The binder covers a surface of the DUF4242 domain-containing protein from Actinomycetes where a helix carrying charged side chains lies beside an exposed strand, with hydrophobic residues between them.

The target sequence is: MPRMVITHDVVEIERWLKGKDERAAALGAVGSDVTDFVAADGSTRIAVSATIHDRAALQALIDAPPPEVLAQMESHGVVPPLTVYVEQ

The binder is an antibody Fv, and it starts as: VH: EVQLVQSGAEVKKPGASVKVSCKASGYTFTIGVIHWVRQAPGQGLEWIGGISPGWGMAFYRRKFQGRVTMTADTSTSTVYMELSSLRSEDTAVYYCARRNYPYTDPLAYWGQGTLVTVSS VL: DVQVTQSPSSLSASVGDRVTITCRSSQSVEDSKGYKYLSWYLHKPGKAPQLLIYEASNLFSGVPDRFSGSGSGTDFTLTISSLQPEDFATYYCQQGSLLRFTFGQGTKVEIK

The two are predicted to dock like this:
Amino acid sequence: MPRMVITHDVVEIERWLKGKDERAAALGAVGSDVTDFVAADGSTRIAVSATIHDRAALQALIDAPPPEVLAQMESHGVVPPLTVYVEQ
Amino acid sequence: EVQLVQSGAEVKKPGASVKVSCKASGYTFTIGVIHWVRQAPGQGLEWIGGISPGWGMAFYRRKFQGRVTMTADTSTSTVYMELSSLRSEDTAVYYCARRNYPYTDPLAYWGQGTLVTVSS
Amino acid sequence: DVQVTQSPSSLSASVGDRVTITCRSSQSVEDSKGYKYLSWYLHKPGKAPQLLIYEASNLFSGVPDRFSGSGSGTDFTLTISSLQPEDFATYYCQQGSLLRFTFGQGTKVEIK
């Protein structure tokens, strides 16, 4: 199954990192091995990687973001836009 | 009824930018990805990228990375595709299209197309 | 990227003929649950593309039943059982997996 990476800015790194368990749970229905990365340059840019096991579920998630997940993103200090990369 | 209505034809010079709009109606705008596809004269269909207005998330074919930007305006239910540093080979008809959500298969609904001509 | 290749690139046929177009992808377009991310479109000059077949074999609403699709894995076929005058067009297969789409190069069906 392919891997996926999402990148975006955050308001504050430590605030975002505290949301790790919530992000892993939010992606648990569509993927596994959810891993957080911070920019090596010390900026507030982050990445999240995951291995995708259910392509149809991922498509549905991207089409219709759950309100709870949107609220979690705001709580964690996510700053849009989000950029998505998919393993070739 | 789902409808995608695009802005009118454009004529541009090389090096300029073009911004094509796609106004959506007949569904909840923040649900579903809008994709962009083009066809240059004598060529096949080419996927450019897509945007999920609900996530604020865009994704682009690598070929267009760095030259294309997709945005959404929820107050007008409109998505935009901007292509910069135009070249003659960017002359094409540009379509917006979307899935028949919640179903799995793609591009059931298409805009009418927008001709973009890049000429000296 | 997943590449999809159609065969033939063009063909000439008469009204009433059976037409077969094939599509091969460089990787399987099937997921572990059996979903086949393969679709077929009809495209005429001056008009938007029309979805014909989704999930390899499902006929889209309003599409005549002379169109059918089959296949799995990497190999797929679109069949027109009895070609009609309105069927002279260019046909595209398309894979749509993980937020990315790839179209075949197209098959032009021309009047003989």

All the structures and outcomes here are computed, and none has been measured in an experiment. Numbering runs sequentially along each chain. Binder residues are marked VH or VL, and unmarked residues belong to the target.

At the start, CDR-H2 lies against the strand at Leu82, while VH Trp55, VH Met57 and VL Leu99 gather around Ile62 on the helix. CDR-H1 and CDR-H3 meet Asp63, and the VL loops cover Asp54 to Ala56.

The first design changes VH Ala108, which has no stable contact with the target, and VL Ser97, which only grazes Arg55. What consequence does VH A108D with VL S97D have for binding?

Prediction: Binding becomes stronger, and both edits are carried forward in the best design so far. VL Asp97 forms a salt bridge with Arg55, while VH Asp108 still makes no lasting contact. The charge pair is a plausible reason, but this design cannot separate the two edits.

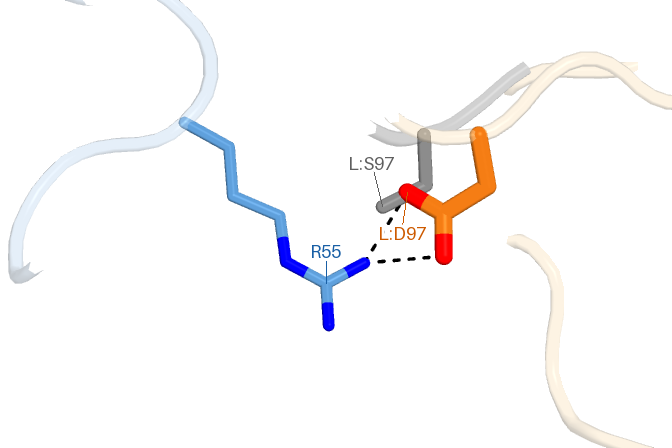
VL S97D beside Arg55, with the old side chain in gray, the new one in orange and the target in blue. Here and below, any dashes link polar atoms that lie close in one sampled model; the text counts only contacts that most of the models share.

VH Trp55 hydrogen-bonds to the backbone of Leu61 and Ile62 and rests against both, along with Pro65, Val69 and Met73. VH Arg99 lies on Gln59 and pairs with Asp63. If we make VH W55A/R99G, do we lose affinity?

Prediction: No, modelled affinity is roughly kept, though the edits are not adopted. VH Ala55 retains only Pro65, and VH Gly99 has no stable contact. New packing of VH Ser52 on Ile62 and VL Asp97 on Arg55 may compensate, but the contacts do not really explain such tolerance.

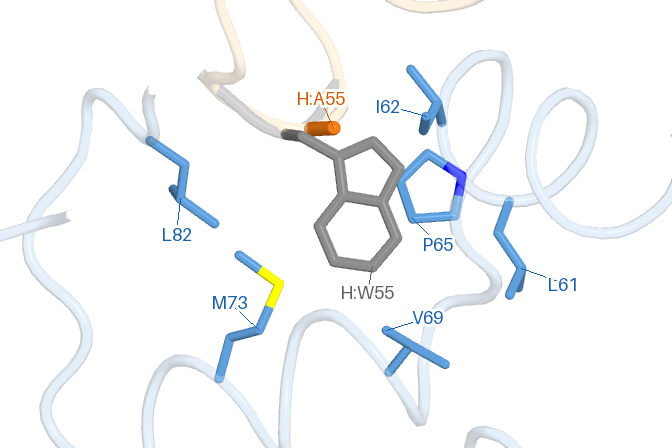
VH W55A with Leu61, Ile62, Pro65, Val69 and Met73.

VH Ser52 hydrogen-bonds to the Ile62 backbone, VL Leu99 sits against Ile62 and Val84, and VL Arg100 hydrogen-bonds to Gln88. How would VH S52G with VL L99Y/R100K change the interaction?

Prediction: It would weaken it greatly. Those hydrogen bonds disappear, and VL Tyr99 lies against Met4 and Val86 instead. VH Phe59 picks up Ile62 and Val84, but tyrosine may be too large for the place that leucine fills.

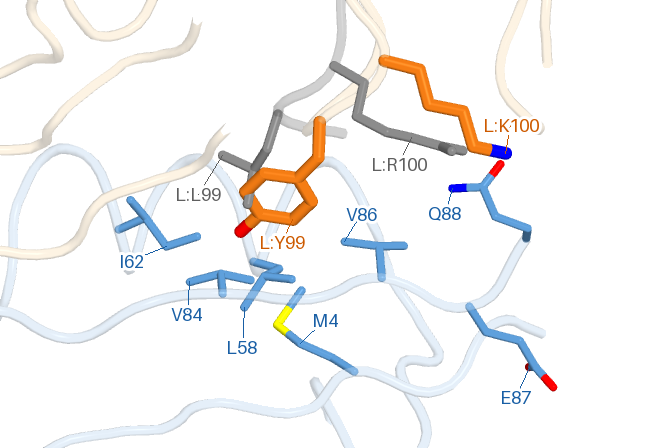
VL L99Y/R100K with Met4, Ile62, Val84, Val86 and Gln88.

VH Ala58 pairs its backbone with Leu82 and Val84, VH Arg99 bridges to Asp63, and VL Arg100 reaches Gln88. What does VH A58T/R99M with VL R100P do to binding?

Prediction: Binding becomes much weaker. VH Thr58 adds hydrogen bonds to Leu82 and Thr83, but the bonds to Asp63 and Gln88 go. VL Leu98 also leaves Arg55, and VL Leu99 leaves Ile62 and Val84, suggesting that the neighboring proline distorts CDR-L3.

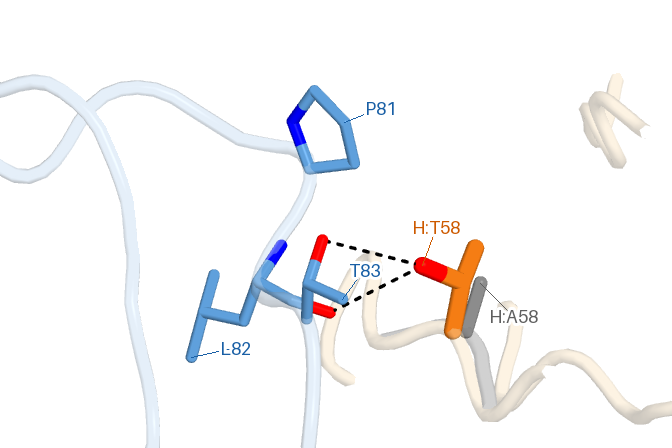
VH A58T beside Pro81, Leu82 and Thr83.

Take the same two arginines, along with VH Pro106, which has no lasting target contact. If we make VH R99N/P106S with VL R100P, do we lose affinity?

Prediction: Yes, computed affinity falls sharply. VH Asn99 hydrogen-bonds to Asp63, but VL Leu99 again leaves Ile62 and Val84, and VL Lys33 loses its salt bridge with Asp54. The recurring loss at VL Leu99 casts suspicion on the shared proline edit.

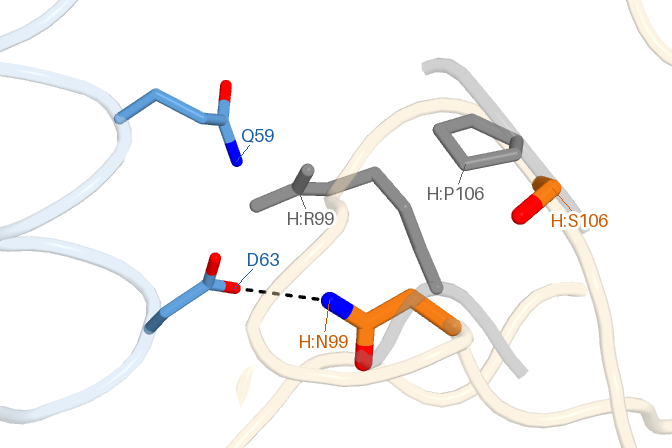
VH R99N/P106S with Gln59 and Asp63.

In CDR-H1, VH Thr30 brushes Asp63 and Pro65, and VH Gly32 makes a backbone hydrogen bond with Asp63. How would VH T30I/G32D change the interaction?

Prediction: It would weaken it severely. VH Ile30 stays peripheral, VH Asp32 loses the backbone bond, and VH Tyr101 comes off Asp63. A likely cause is adding bulk and negative charge right beside a target aspartate.

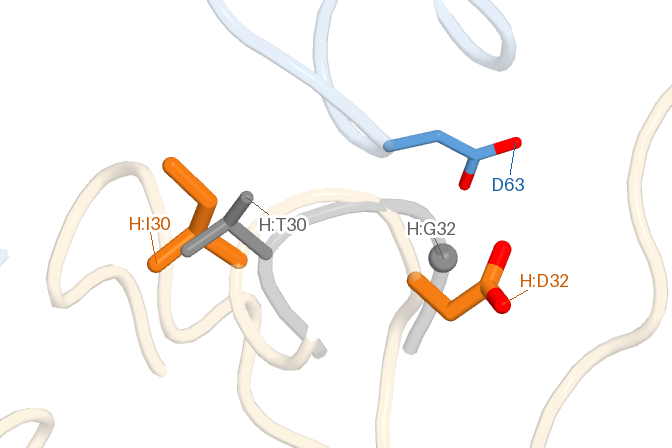
VH T30I/G32D near Asp63.

Return to VH Ala58, paired with the strand, and VH Arg99, against Gln59 and Asp63. What consequence does VH A58G/R99F have for binding?

Prediction: Essentially none, and the best design so far stands. VH Gly58 keeps the backbone pairing, which needs no side chain, and VH Phe99 makes no stable contact. Once again, the salt bridge to Asp63 appears dispensable.

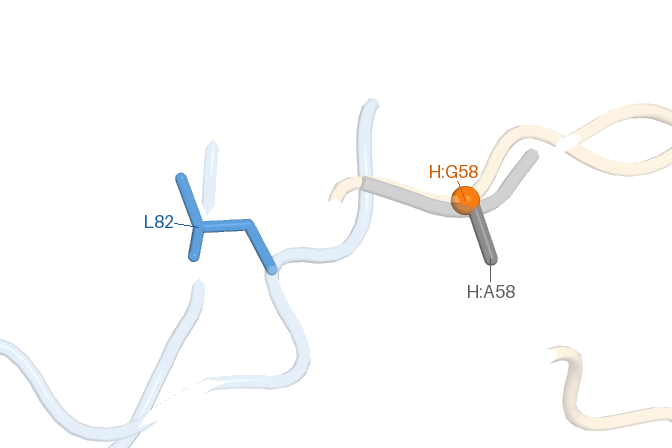
VH A58G beside Leu82.

VH Tyr103 skims Asp63, VL Leu59 has no regular target partner, and VL Asp97 pairs with Arg55. If we make VH Y103N with VL L59R/D97S, do we lose affinity?

Prediction: No, expected affinity is about the same, and the edits are left behind. The salt bridge goes, and neither VH Asn103 nor VL Arg59 supplies a replacement contact. This cautions us against crediting the earlier gain to VL Asp97 alone.

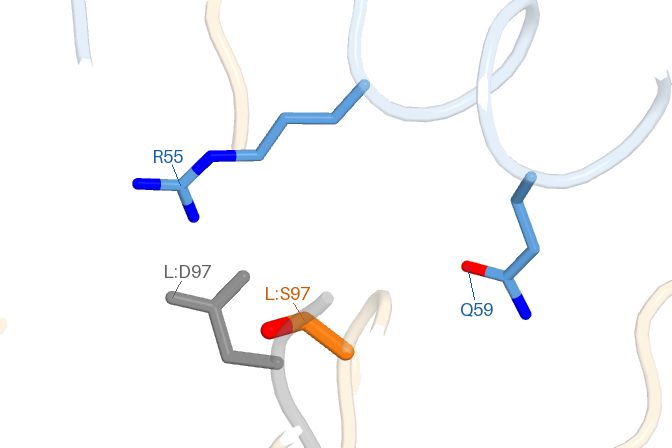
VL D97S with Arg55 and Gln59.

VL Lys33 forms a salt bridge with Asp54, and VL Leu99 covers Ile62 and Val84. How would VL K33H/L99K change the interaction?

Prediction: It would weaken it greatly. No reliable arrangement of the complex emerges, so new contacts cannot be read. Placing a charge on a hydrophobic patch is probably costly, and histidine may be a poor partner for Asp54.

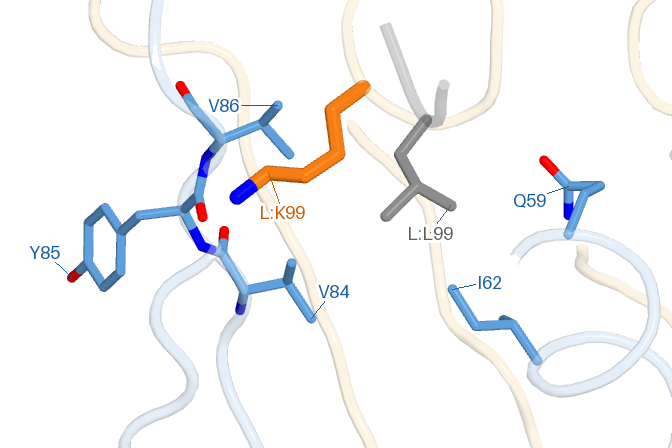
VL L99K, laid onto the earlier design's pose, with Ile62, Val84 and Val86.

VH Val33 lightly touches Gln59, Ile62 and Asp63, while VH Ala58 holds the strand through its backbone alone. What consequence does VH V33I/A58I have for binding?

Prediction: Binding becomes stronger, and both edits join the best design so far. VH Ile58 keeps the pairing and adds contact with Pro81. VH Ile33 still touches only lightly, and VH Ser52 loses its bond to Ile62. Isoleucine suits strand geometry and offers proline a nonpolar face, which may explain the gain, though neither edit is tested alone.

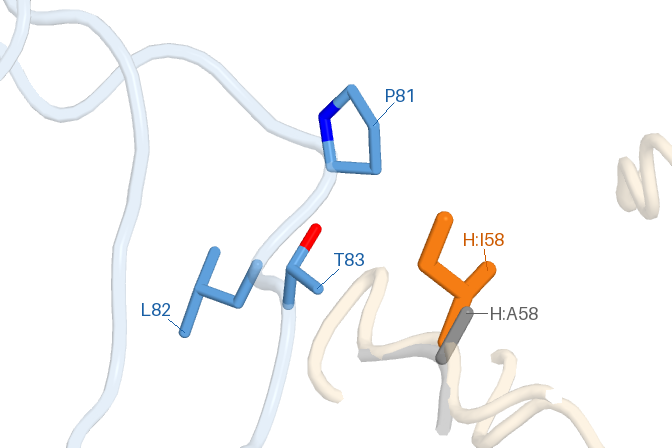
VH A58I beside Pro81, Leu82 and Thr83.

VH Gly54 sits at the edge of Pro65 and Leu70, and VH Gly56 pairs its backbone with Leu82. If we make VH G54W/G56V, do we lose affinity?

Prediction: Yes, modelled affinity falls steeply. Yet VH Trp54 spreads over Pro65, Val69, Leu70 and Met73, and VH Val56 adds Pro80 and Pro81 while keeping the backbone bond. These contacts do not explain the loss; perhaps the loop needs backbone angles that glycine adopts most easily.

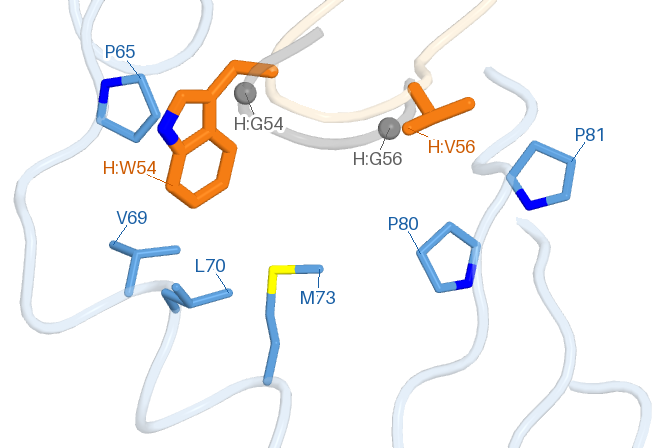
VH G54W/G56V with Pro65, Leu70, Met73, Pro80 and Pro81.

In CDR-H3, VH Arg99 meets Gln59 and Asp63, while VH Tyr103 and VH Thr104 now have no persistent contact. How would VH R99F/Y103P/T104E change the interaction?

Prediction: It would strengthen it, and all three edits are carried forward. VH Phe99 has no stable contact, but VH Pro103 settles on Ala56 and Ala60, VH Glu104 lies against Ala60 and Asp63, and VH Tyr101 shifts to Gln59. A closer fit over the small alanines may outweigh the repulsion between VH Glu104 and Asp63.

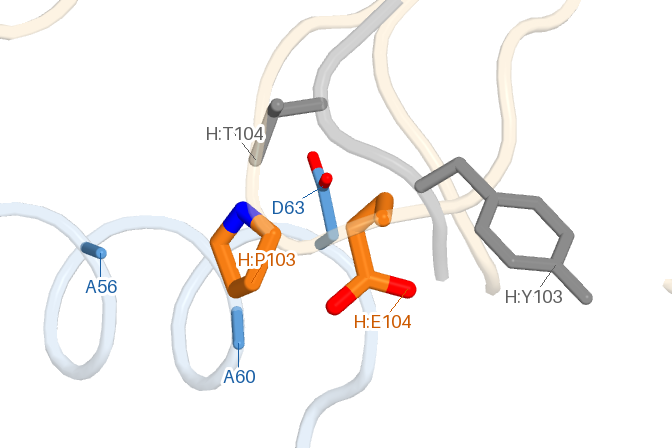
VH Y103P/T104E with Ala56, Ala60 and Asp63.

VH Trp55 still lies on the hydrophobic patch around Pro65, and VH Asn100 just reaches Asp63. What does VH W55L/N100D do to binding?

Prediction: Binding becomes far weaker. VH Leu55 keeps Ile62, Pro65 and Met73 but loses the hydrogen bonds. VH Asp100 brings another negative charge near Asp63, and CDR-H3 loses contacts with Gln59 and Ala56. Since alanine is tolerated at VH 55 in an earlier design, repulsion is the likelier cause.

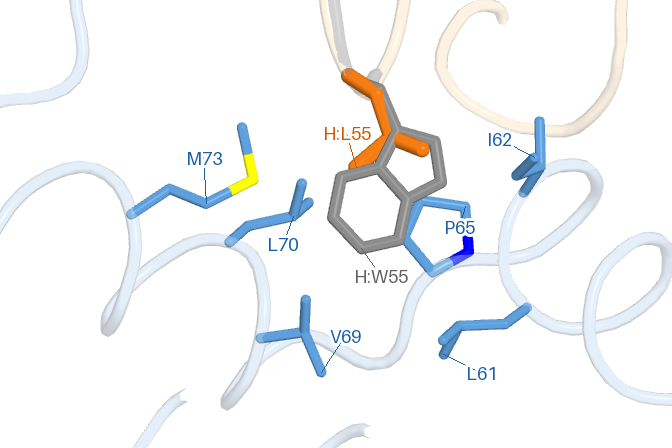
VH W55L with Leu61, Ile62, Pro65 and Met73.

VH Ile58 rests on Pro81 and pairs with the Leu82 backbone, and VL Asp31 grazes Arg55 and Ala56. If we make VH I58F with VL D31K, do we lose affinity?

Prediction: Yes, computed affinity falls. VH Phe58 keeps Pro81 but loses the backbone pairing, and VH Met57 leaves Ile62. The ring may displace the strand, and VL Lys31 may be unwelcome near the positive Arg55.

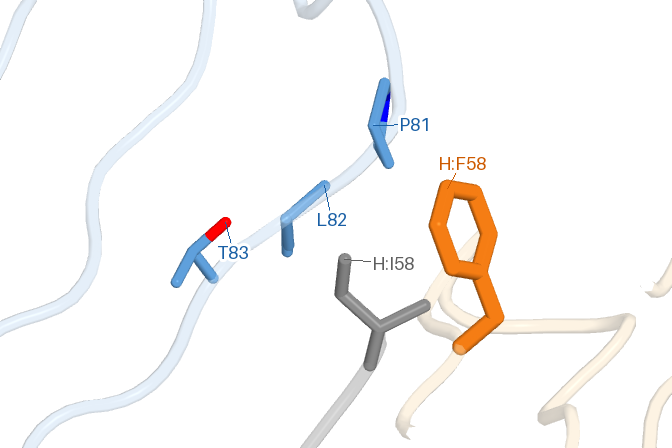
VH I58F beside Pro81, Leu82 and Thr83.

VH Gly54, near Pro65 and Leu70, and VH Asn100, near Asp63, both make only glancing contact. How would VH G54R/N100D change the interaction?

Prediction: It would weaken it greatly. VH Arg54 lies on Pro65 and Leu70, VH Trp55 shifts from Leu61 and Val69 toward Leu70, and VH Asp100 again sits close to Asp63. The lost glycine, the like charges or both could be responsible.

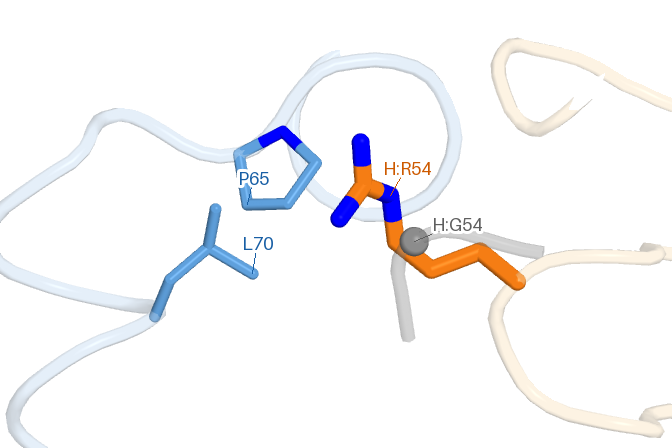
VH G54R with Pro65 and Leu70.

VH Ile33 brushes Gln59, Ile62 and Asp63, and VL Tyr37 lies against Arg55. What consequence does VH I33A with VL Y37D have for binding?

Prediction: Binding becomes much weaker. The binder's placement is too uncertain to assign contacts. Both edits remove bulk beside the helix, and an acid may be no substitute for an aromatic ring, even near an arginine.

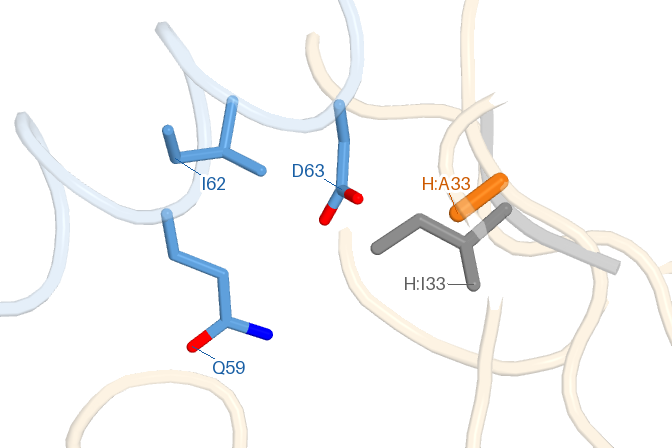
VH I33A with Gln59, Ile62 and Asp63.

VH Tyr101 rests on Gln59 and hydrogen-bonds to it, while VL Gly96 bonds to Arg55 through its backbone. If we make VH Y101S with VL G96W, do we lose affinity?

Prediction: No, expected affinity is about level, and the best design so far is unchanged. VL Trp96 keeps the backbone bond, VH Ser101 only skims Gln59, and VL Asp97 loses its salt bridge. Either those losses matter little or new packing of VH Ile33 on Ile62 offsets them.

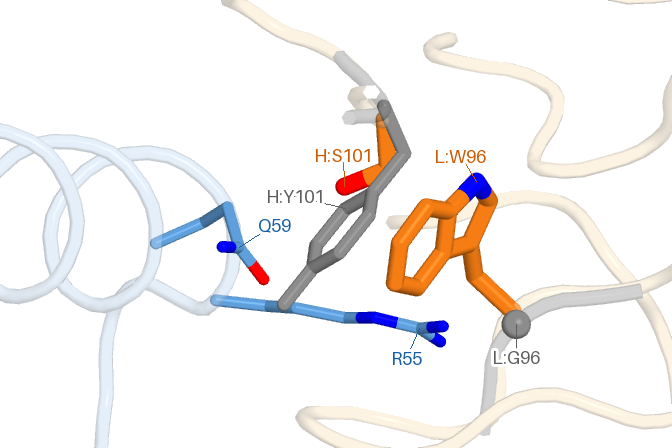
VH Y101S and VL G96W with Arg55 and Gln59.

VH Trp55 bonds to the backbone of Leu61 and Ile62 from its hydrophobic patch, and VL Leu98 sits against Arg55 and Val86. How would VH W55F with VL L98Y change the interaction?

Prediction: It would weaken it severely. VH Phe55 keeps most of the packing but lacks a ring NH for hydrogen bonding. VL Tyr98 leaves Val86 and only grazes Arg55, Leu58 and Gln59. Given the earlier tolerance of VH Ala55, a poor fit of the tyrosine is a reasonable suspicion.

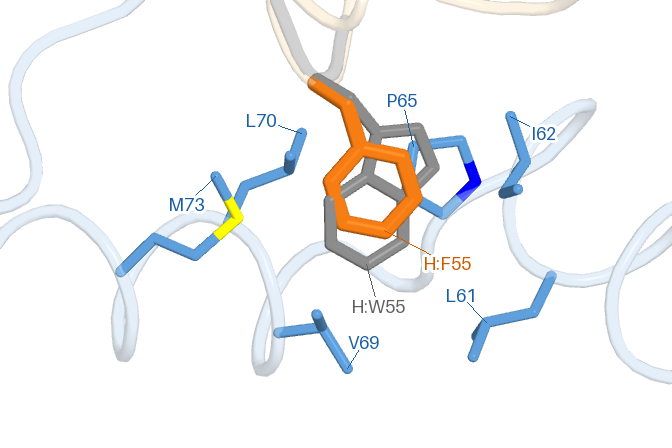
VH W55F with Leu61, Ile62, Pro65, Val69 and Met73.

The best design overall carries VH V33I/A58I/R99F/Y103P/T104E/A108D and VL S97D, and it is predicted to bind far better than the start, with a confidently modelled interface.

Its sequence is: VH: EVQLVQSGAEVKKPGASVKVSCKASGYTFTIGIIHWVRQAPGQGLEWIGGISPGWGMIFYRRKFQGRVTMTADTSTSTVYMELSSLRSEDTAVYYCARFNYPPEDPLDYWGQGTLVTVSS VL: DVQVTQSPSSLSASVGDRVTITCRSSQSVEDSKGYKYLSWYLHKPGKAPQLLIYEASNLFSGVPDRFSGSGSGTDFTLTISSLQPEDFATYYCQQGDLLRFTFGQGTKVEIK

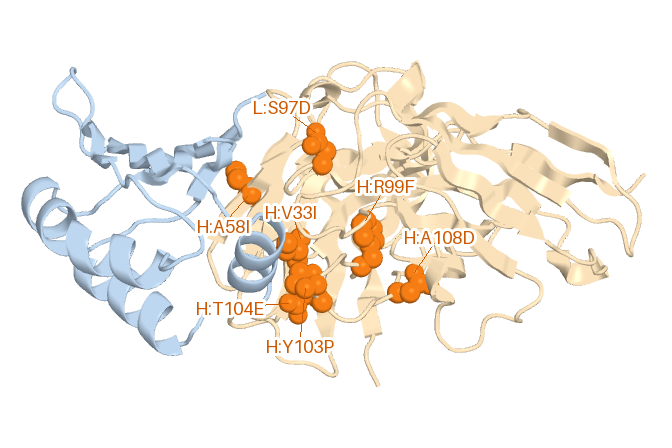
The whole final complex, with the target in pale blue, the binder in pale orange and side chains that differ from the start as orange spheres.

What, then, does this target want? The predictions favor compact hydrophobic side chains between its helix and strand: leucines at VL 98 and VL 99, against Val86 and Ile62, alongside the unedited VH Met57. Along the strand they favor backbone pairing with Leu82, with VH Ile58 over Pro81. Along the helix they favor designs with VH Ile33, VH Pro103 over Ala56 and Ala60, and VL Tyr37 against Arg55. VL Asp97 suits Arg55 but seems optional, as does a salt bridge from VH 99 to Asp63. VH Trp55 makes broad contact, although its necessity is unresolved.

The predictions disfavor designs that replace the glycines at VH 32, 54 and 56, put aspartate beside Asp63 at VH 32 or 100, swap the CDR-L3 leucines for bulky or charged residues, or place proline at VL 100. Because every design combines edits, each of these preferences remains an inference.